A binder for this site on the NTF2 fold domain-containing protein from Microvirga aerophila had to cover a largely nonpolar face of β-strands while accommodating the charged residues around it. Burying such a surface can pay well, but only if the side chains fit together and any charge finds a partner or stays in water. All structures and binding effects described here were inferred by computation, not observed in experiments.

Target sequence: MTSSALAQVPAEVEACRLSGLTALKERSPSIEHLTFDMESLAISKANTRVEDTPIRMVIMGEAYLQREKSDKPNRFVCLVSDKGKVVLTFFTEQ

Starting nanobody (VHH): EVQLVESGGGLVQPGGSLRLSCAASGRTSGVILMGWFRQAPGQEREFVALIVTVVGIIDYSDSAKGRFTISRDNAKNTVYLQMNSLKPEDTGVYFCAAQRLYRSTFQYWGQGTQVTVSS

Computed backbone of the complex, before any changes:
């Protein structure tokens, strides 16, 4: 077994990445990669709701949407419910 | 069925200030994200500021940090953008946008309000 000691990525962060990639492909089908800048992440607990959906976690940070000549990241916001489901993923554009 | 109406744009000299307003009406209960974007002629629309409505978390573009302030009046479903120390580079049409839960993109946009910064 490899000794890959990757820093553990919270499951919610990976859920945000996967949901975000799916959403980006709907808008721009040529996008094939989404990478978070893990050092930029801000993860906060929440105790609130929107309509009937409890919101428990907010994740914000910087992300790279595709290999481009620009090196400027996009900022994102991701909200996660009490059941680990991504409720919102938003990306700003460069 | 969410309508967004911006106001507060205008002509101002460099170094001046403007306060933009965005009033949301209709079925606003599921709106969880509101923000401001701007577009200069010949440029792509760019992010300025956002607020995550139910938790009050705020983010700014690099060009807005330190000069612009986003705020919200929950009772009136209104979001504001206070713009100080304006520069000619801030000239453009400013759009308010809103996003509902379980959506991946902004679905609702205002018509925009013109901000012109020139001497």
């Amino acid at each position: 077994m490899t000794s890959s000691a990757l820093a553990q990525v919270p499951a919610e962060v990976e859920a945000c990445r996967l949901s975000g990639l799916t959403a980006l492909k709907e808008r721009s089908p040529s996008i094939e990669h989404l990478t978070f800048d893990m050092e930029s992440l801000a993860i906060s607990k929440a105790n609130t709701r929107v309509e009937d959906t409890p919101i428990r976690m907010v994740i914000m940070g910087e992300a790279y949407l595709q290999r481009e000549k620009s090196d400027k990241p996009n900022r994102f916001v991701c909200l996660v419910s009490d059941k680990g489901k991504v409720v919102l993923t938003f990306f700003t554009e460069q | 069925e969410v309508q967004l109406v911006e106001s507060g744009g205008g002509l101002v000299q460099p170094g001046g200030s403007l306060r933009l307003s965005c009033a949301a009406s209709g079925r606003t209960s599921g709106v969880i994200l509101m923000g401001w974007f701007r577009q200069a002629p010949g440029q792509e629309r760019e992010f300025v500021a956002l607020i995550v409505t139910v938790v009050g978390i705020i983010d700014y573009s690099d060009s807005a940090k330190g000069r612009f302030t986003i705020s919200r009046d929950n009772a009136k479903n209104t979001v504001y953008l206070q713009m100080n120390s304006l520069k000619p580079e801030d000239t453009g049409v400013y759009f308010c946008a809103a996003q509902r839960l379980y959506r991946s993109t902004f679905q609702y946009w205002g018509q925009g309000t013109q901000v012109t910064v020139s001497s």

Residues are numbered sequentially along each chain, not by an antibody scheme. Every mutation was in the nanobody, and each step was compared with the template, the best design up to that point.

Step 1 made L50->T/Y102->T, and the result was a large predicted loss. In the template, L50 of CDR2 lay against target F90, while Y102 of CDR3 rested on target K85 and V87 and shared a backbone hydrogen bond with V87. The variant had no reliable binding pose. The short, polar threonines probably covered too little surface, though either could have been responsible.

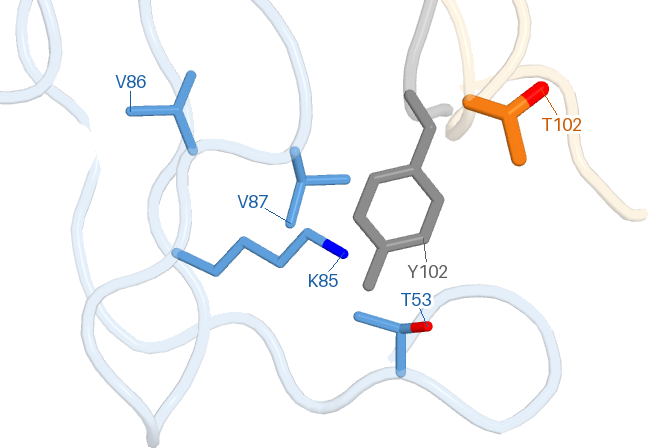
Y102->T overlaid on the template's pose near target K85 and V87, with the old side chain gray, the new one orange and target residues blue. These views use one predicted model apiece and draw its polar contacts as dashes; the text goes by what most predictions agree on, which may be fewer bonds.

With S29->N/S104->K in step 2, predicted binding was essentially unchanged. In CDR1, N29 touched target E51 without the hydrogen bond that serine had made. In CDR3, K104 kept the contact with target A23, reached T22 and formed a salt bridge with E26. An exposed salt bridge often earns little because water competes for both charges, or its benefit may have offset the lost hydrogen bond. Neither mutation was kept.

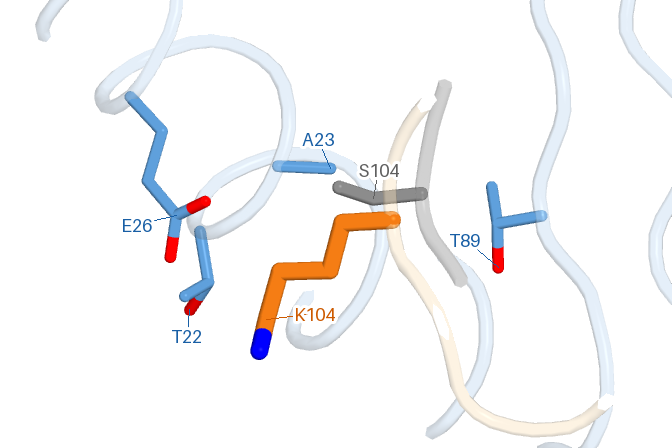
S104->K with target T22, A23, E26 and T89.

Step 3, L50->R/D59->L, was computed to be highly unfavorable, and no dependable pose emerged. Arginine put a charge where leucine had met the ring of target F90, and leucine at CDR2 position 59 removed the acid that had paired with target R75. Both were plausible mismatches.

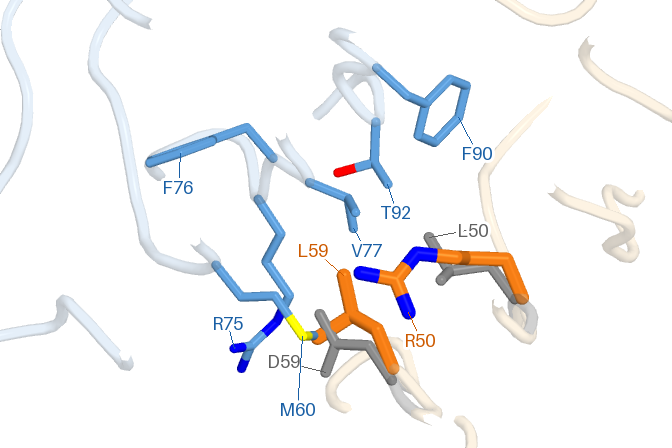
L50->R/D59->L overlaid on the template's pose, with target M60, R75, V77 and F90.

Predicted binding was sharply reduced by V52->Y/R100->N in step 4. V52 of CDR2 had sat against target L79, and R100 of CDR3 had formed a salt bridge with target E51. A tyrosine ring may have been too large for the valine's space, but without a trustworthy pose this could not be separated from the loss of charge.

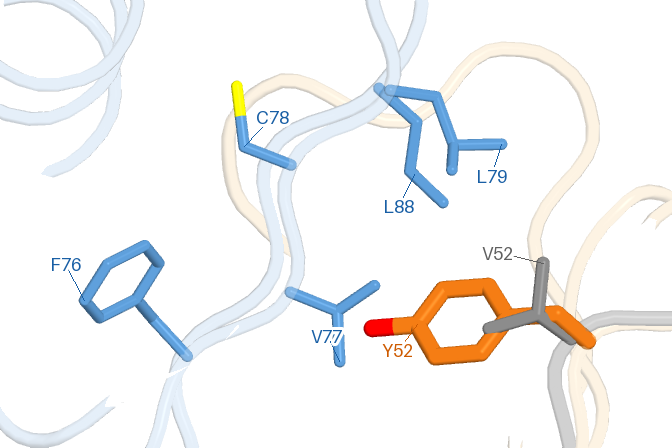
V52->Y overlaid on the template's pose, with target V77, L79 and L88.

Step 5 introduced V54->T/R103->N, which was predicted to be very harmful and left the pose uncertain. V54 of CDR2 had contacted target T48 and V50, whereas R103 of CDR3 only grazed target V87, L88 and T89. Threonine has nearly the shape of valine, so the cost may have come from placing a hydroxyl in a nonpolar contact, although a role for R103 was not excluded.

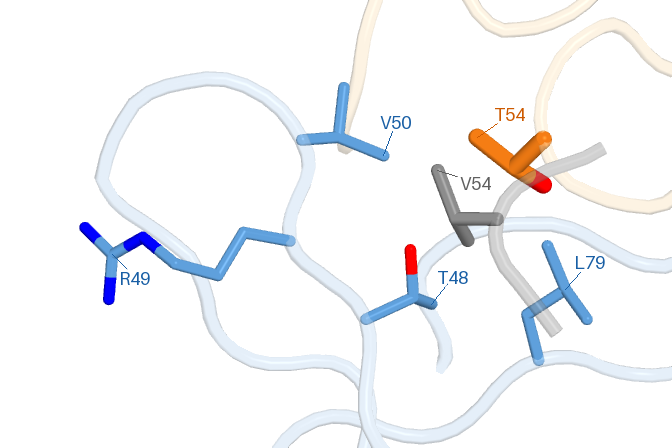
V54->T with target T48, R49, V50 and L79.

In step 6, D59->E/Q99->A was predicted to be harmless but no better. E59 preserved the salt bridge with target R75, and its longer side chain also met M60. In CDR3, A99 gave up the glutamine's contact with target L88. Either acid could apparently serve at 59, and the template stayed as it was.

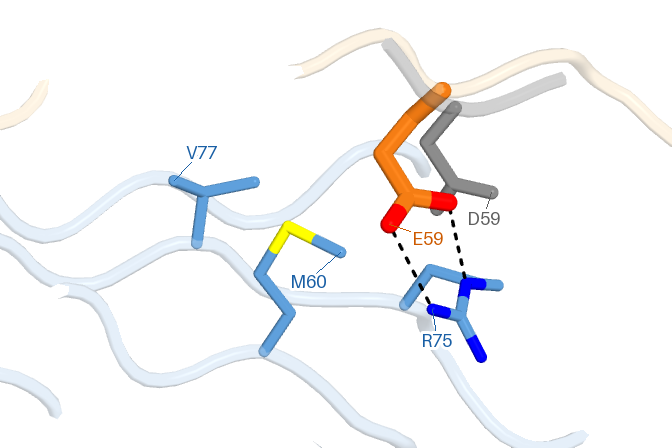
D59->E with target M60, R75 and V77.

V52->L/I57->V, in step 7, left predicted binding about the same and was not adopted. L52 still lay on target L79, while the shorter V57 of CDR2 held target M60 but lost V58. Elsewhere, binder V54 gained a backbone hydrogen bond to target T48, and binder D62 a salt bridge with target K72. Modest size changes among aliphatic residues seemed acceptable here.

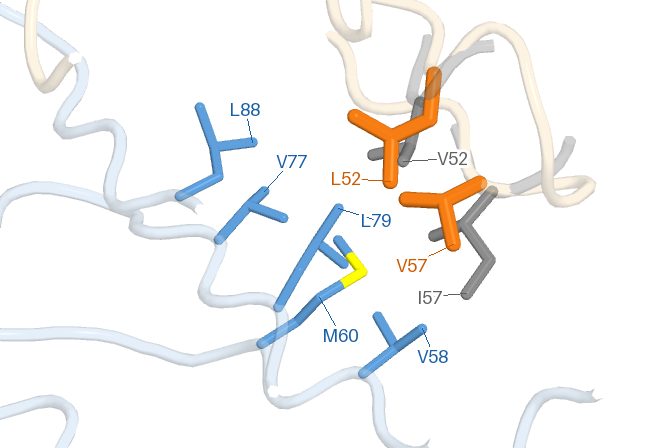
V52->L/I57->V with target V58, M60, V77 and L79.

Step 8 combined L50->S/Y102->R and gave a large predicted loss, with no credible pose. As in step 1, the leucine on target F90 and the aromatic ring by target V87 were removed together. Serine is small and polar, and arginine is flexible and would bring a positive charge near target K85, so either could explain the result.

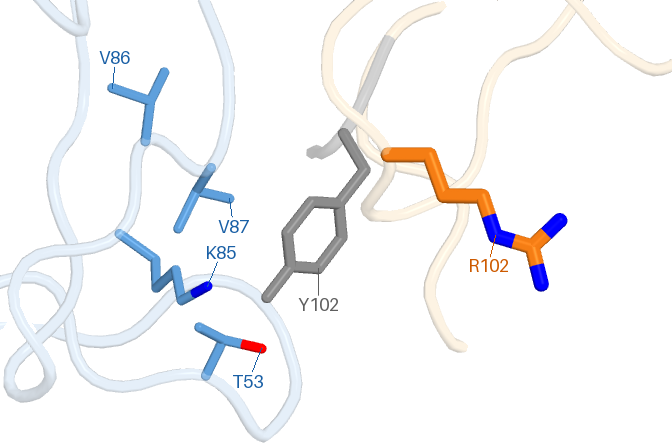
Y102->R with target T53, K85, V86 and V87.

For V54->G/I58->V in step 9, predicted binding was reduced, and the pose was again uncertain. Binder I58, in CDR2, had made no consistent contact with the target. Glycine at 54 removed the side chain that met target T48 and V50 and may have loosened the loop. Together with step 5, this suggested a need for a nonpolar side chain at 54.

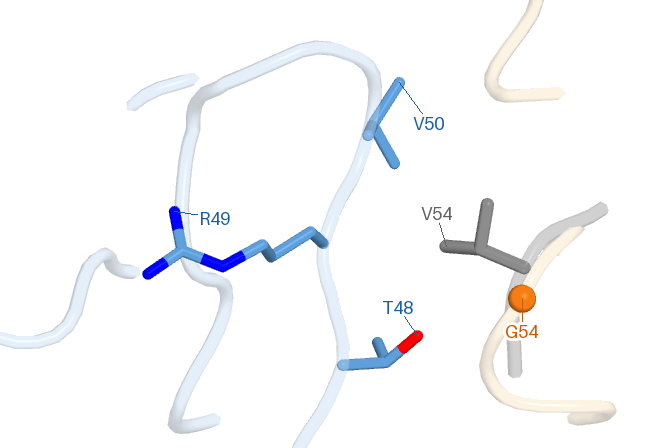
V54->G with target T48, R49 and V50.

Step 10 brought I58->T/L101->M and a predicted gain. In CDR3, M101 kept leucine's contacts with target V50 and E51 and extended to V87. Binder T58, like the isoleucine before it, made no lasting contact. Methionine's flexible reach may have helped, but so might an indirect effect of the threonine. Both mutations entered the template.

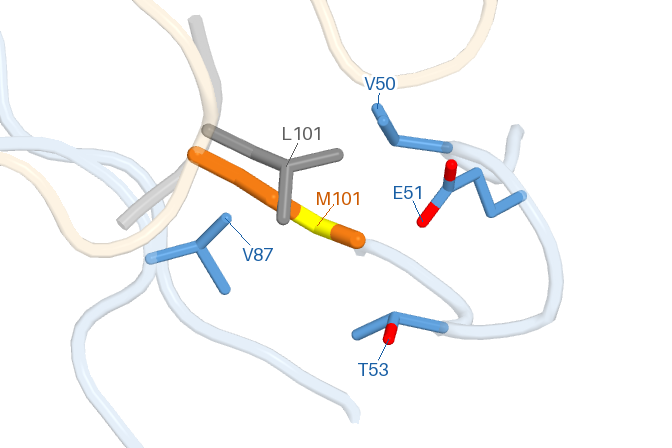
L101->M with target V50, E51, T53 and V87.

In step 11, L33->N/F106->W was computed to be unfavorable. N33 of CDR1 still touched target L88 and F90, but now offered them a polar amide. W106 of CDR3 lost the contact that phenylalanine had made with target F90, although binder V52 gained one there. Poorer nonpolar coverage around F90 was a likely explanation.

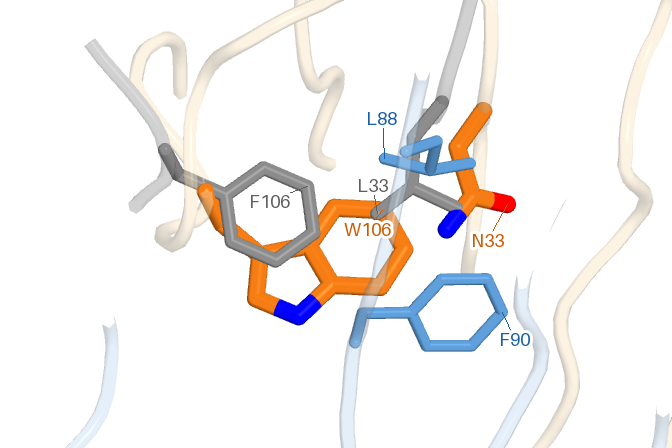
L33->N/F106->W with target L88 and F90.

S29->K/V52->W followed in step 12, with a large predicted loss and no reliable pose. Lysine replaced the serine that had hydrogen-bonded to target E51, and tryptophan replaced the valine on target L79. Since leucine had been tolerated at 52 and both aromatic variants fared badly, crowding was a reasonable inference, though each ring had arrived with another mutation.

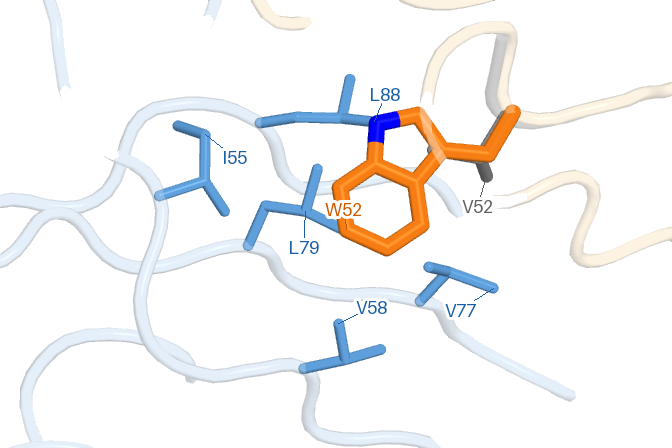
V52->W overlaid on the template's pose, with target I55, V58, V77, L79 and L88.

Step 13, S29->T/T105->A, reduced predicted binding. T29 retained the hydrogen bond to target E51, and binder M101 picked up target T53. In CDR3, however, A105 no longer reached R27 on the target's helix, against which threonine had rested. That lost contact was the more visible explanation, although the extra methyl at 29 could also have mattered.

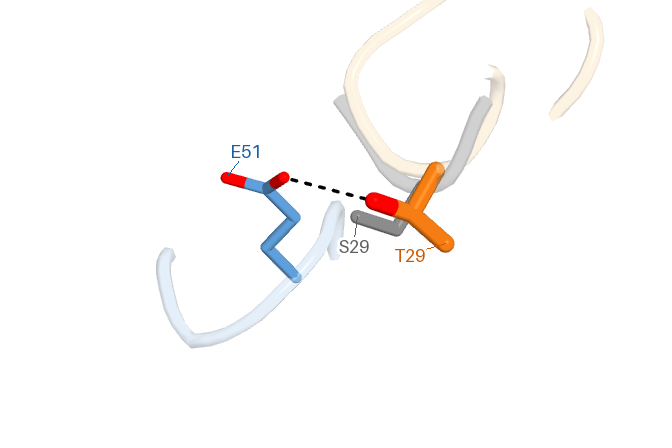
S29->T with target E51.

In step 14, L50->R/F106->L was predicted to be strongly harmful, and the variant could not be placed with confidence. Both original residues had contacted target F90. Leucine at 106 was smaller but still nonpolar, whereas arginine at 50 repeated a change from step 3, bringing a charge to that ring and potentially close to target R75.

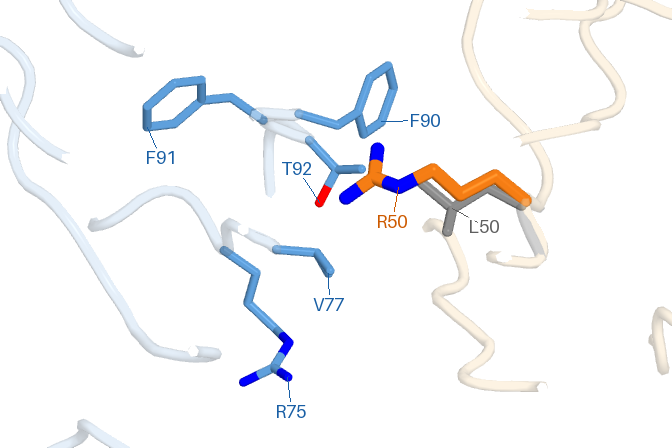
L50->R overlaid on the template's pose, with target R75, V77, F90 and T92.

Step 15 changed CDR1 with G30->N/I32->F, and predicted binding was greatly reduced. I32 had nestled among target V50, L79 and L88, while G30 only brushed target V50 and E51. No convincing pose remained. A rigid ring may not have fitted that cluster, or the loop may have needed glycine's backbone freedom.

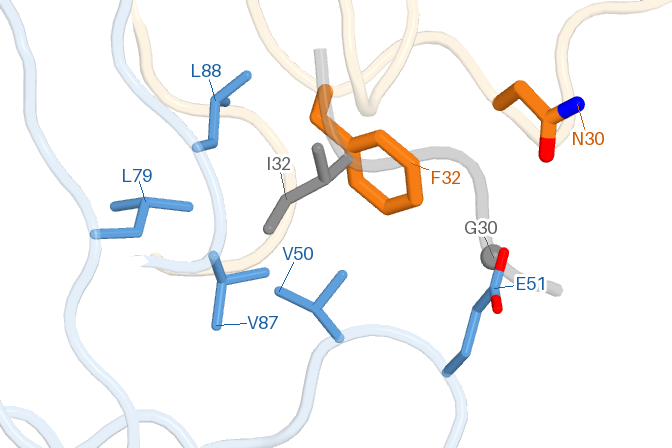
G30->N/I32->F with target V50, E51, L79 and L88.

After R100->K/M101->W in step 16, predicted binding was effectively unchanged. W101 spread over target V50, T53, I55, L79, S81 and V87, but K100 did not keep the salt bridge with target E51. Binder I32 and L33 lost target L88, and L33 moved from target F90 to T89, while binder F47 and L50 gained target F91. The large ring seemed to redistribute contacts rather than add to the overall fit, and the template was retained.

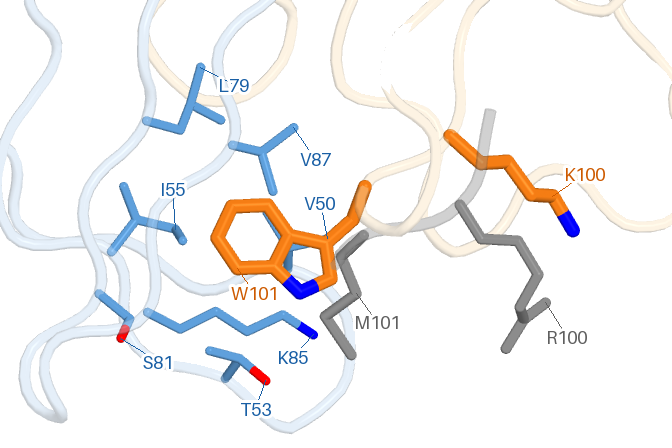
R100->K/M101->W with target V50, T53, I55, L79 and V87.

Step 17 made M101->L/F106->L, and predicted binding improved. The restored L101 contacted target V50, T53 and V87, while L106 held target F90 and added Q94. Binder I32 also gained target I55, and binder Y102 gained T53, suggesting that CDR1 and CDR3 had settled more closely. Both mutations were carried forward. In hindsight, R50 was the likelier liability in step 14, and methionine at 101 was not essential.

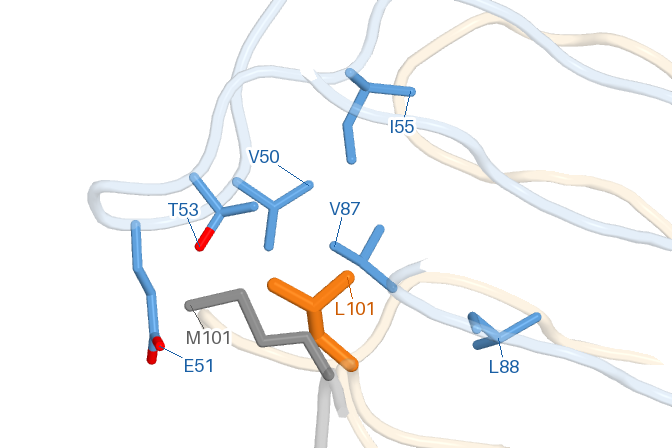
M101->L with target V50, T53, I55 and V87.

A predicted loss followed D59->R/L101->P in step 18. D59 had touched target M60 and paired with R75, whereas R59 set two positive charges close together. P101 kept target V50 and V87 but lost T53, and would also have constrained the loop. Binder I32, L33 and F37 lost target I55, V77 and F90, respectively. New contacts from binder Y102 to target V86 and binder S104 to target E26 apparently did not compensate.

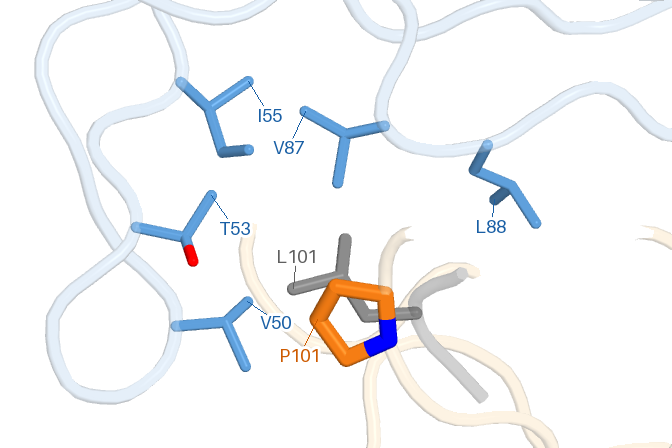
L101->P with target V50, T53, I55 and V87.

In step 19, I32->V/Y102->F was computed to be favorable and became the template. V32 retained target V50, L79 and L88 but lost I55. F102 kept target T53, V87 and the backbone hydrogen bond to V87, while losing K85. The salt bridge between binder R100 and target E51 also disappeared. These contacts did not explain the gain, though a less crowded fit at 32 or an easier burial of the ring without its hydroxyl was possible.

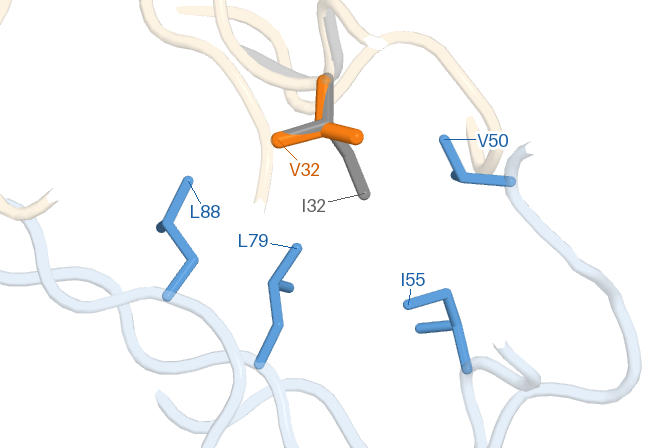
I32->V with target V50, I55, L79 and L88.

The best design overall came from step 19 and differed from the start by I32->V/I58->T/Y102->F/F106->L. Its predicted binding was greatly improved, and its interface was modelled with confidence.

Final sequence: EVQLVESGGGLVQPGGSLRLSCAASGRTSGVVLMGWFRQAPGQEREFVALIVTVVGITDYSDSAKGRFTISRDNAKNTVYLQMNSLKPEDTGVYFCAAQRLFRSTLQYWGQGTQVTVSS

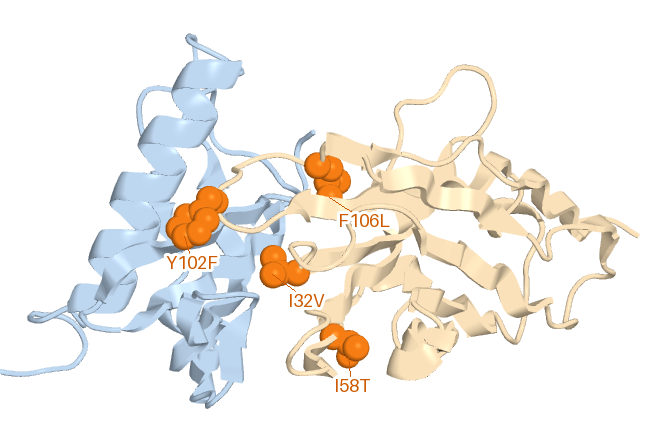
The final complex, with the target pale blue, the binder pale orange and side chains that differ from the start shown as orange spheres.

The predictions favored close-fitting nonpolar side chains across the target's strands, although mutations always came in pairs and individual roles remained inferences. Binder V32, V52, V54 and L101 covered the patch around target V50 and L79. Binder L33, L50 and L106, with framework F37, surrounded target F90, and binder I57 met target V58 and M60. An aromatic residue at binder 102 lay over target V87 and paired with its backbone, with no apparent need for a hydroxyl. At the edges, the favored designs had an acid at binder 59 facing target R75, a serine at binder 29 bonding to target E51, and a threonine at binder 105 against target R27. Salt bridges from binder 100 and 104 appeared optional.

The changes to avoid, on these predictions, were polar or charged residues at binder 33, 50, 54 and 102, aromatic rings at 32 and 52, tryptophan at 106, glycine at 54, proline at 101, and loss or reversal of the negative charge at 59. Shape and matching chemistry appeared to matter more than extra bulk or added contacts.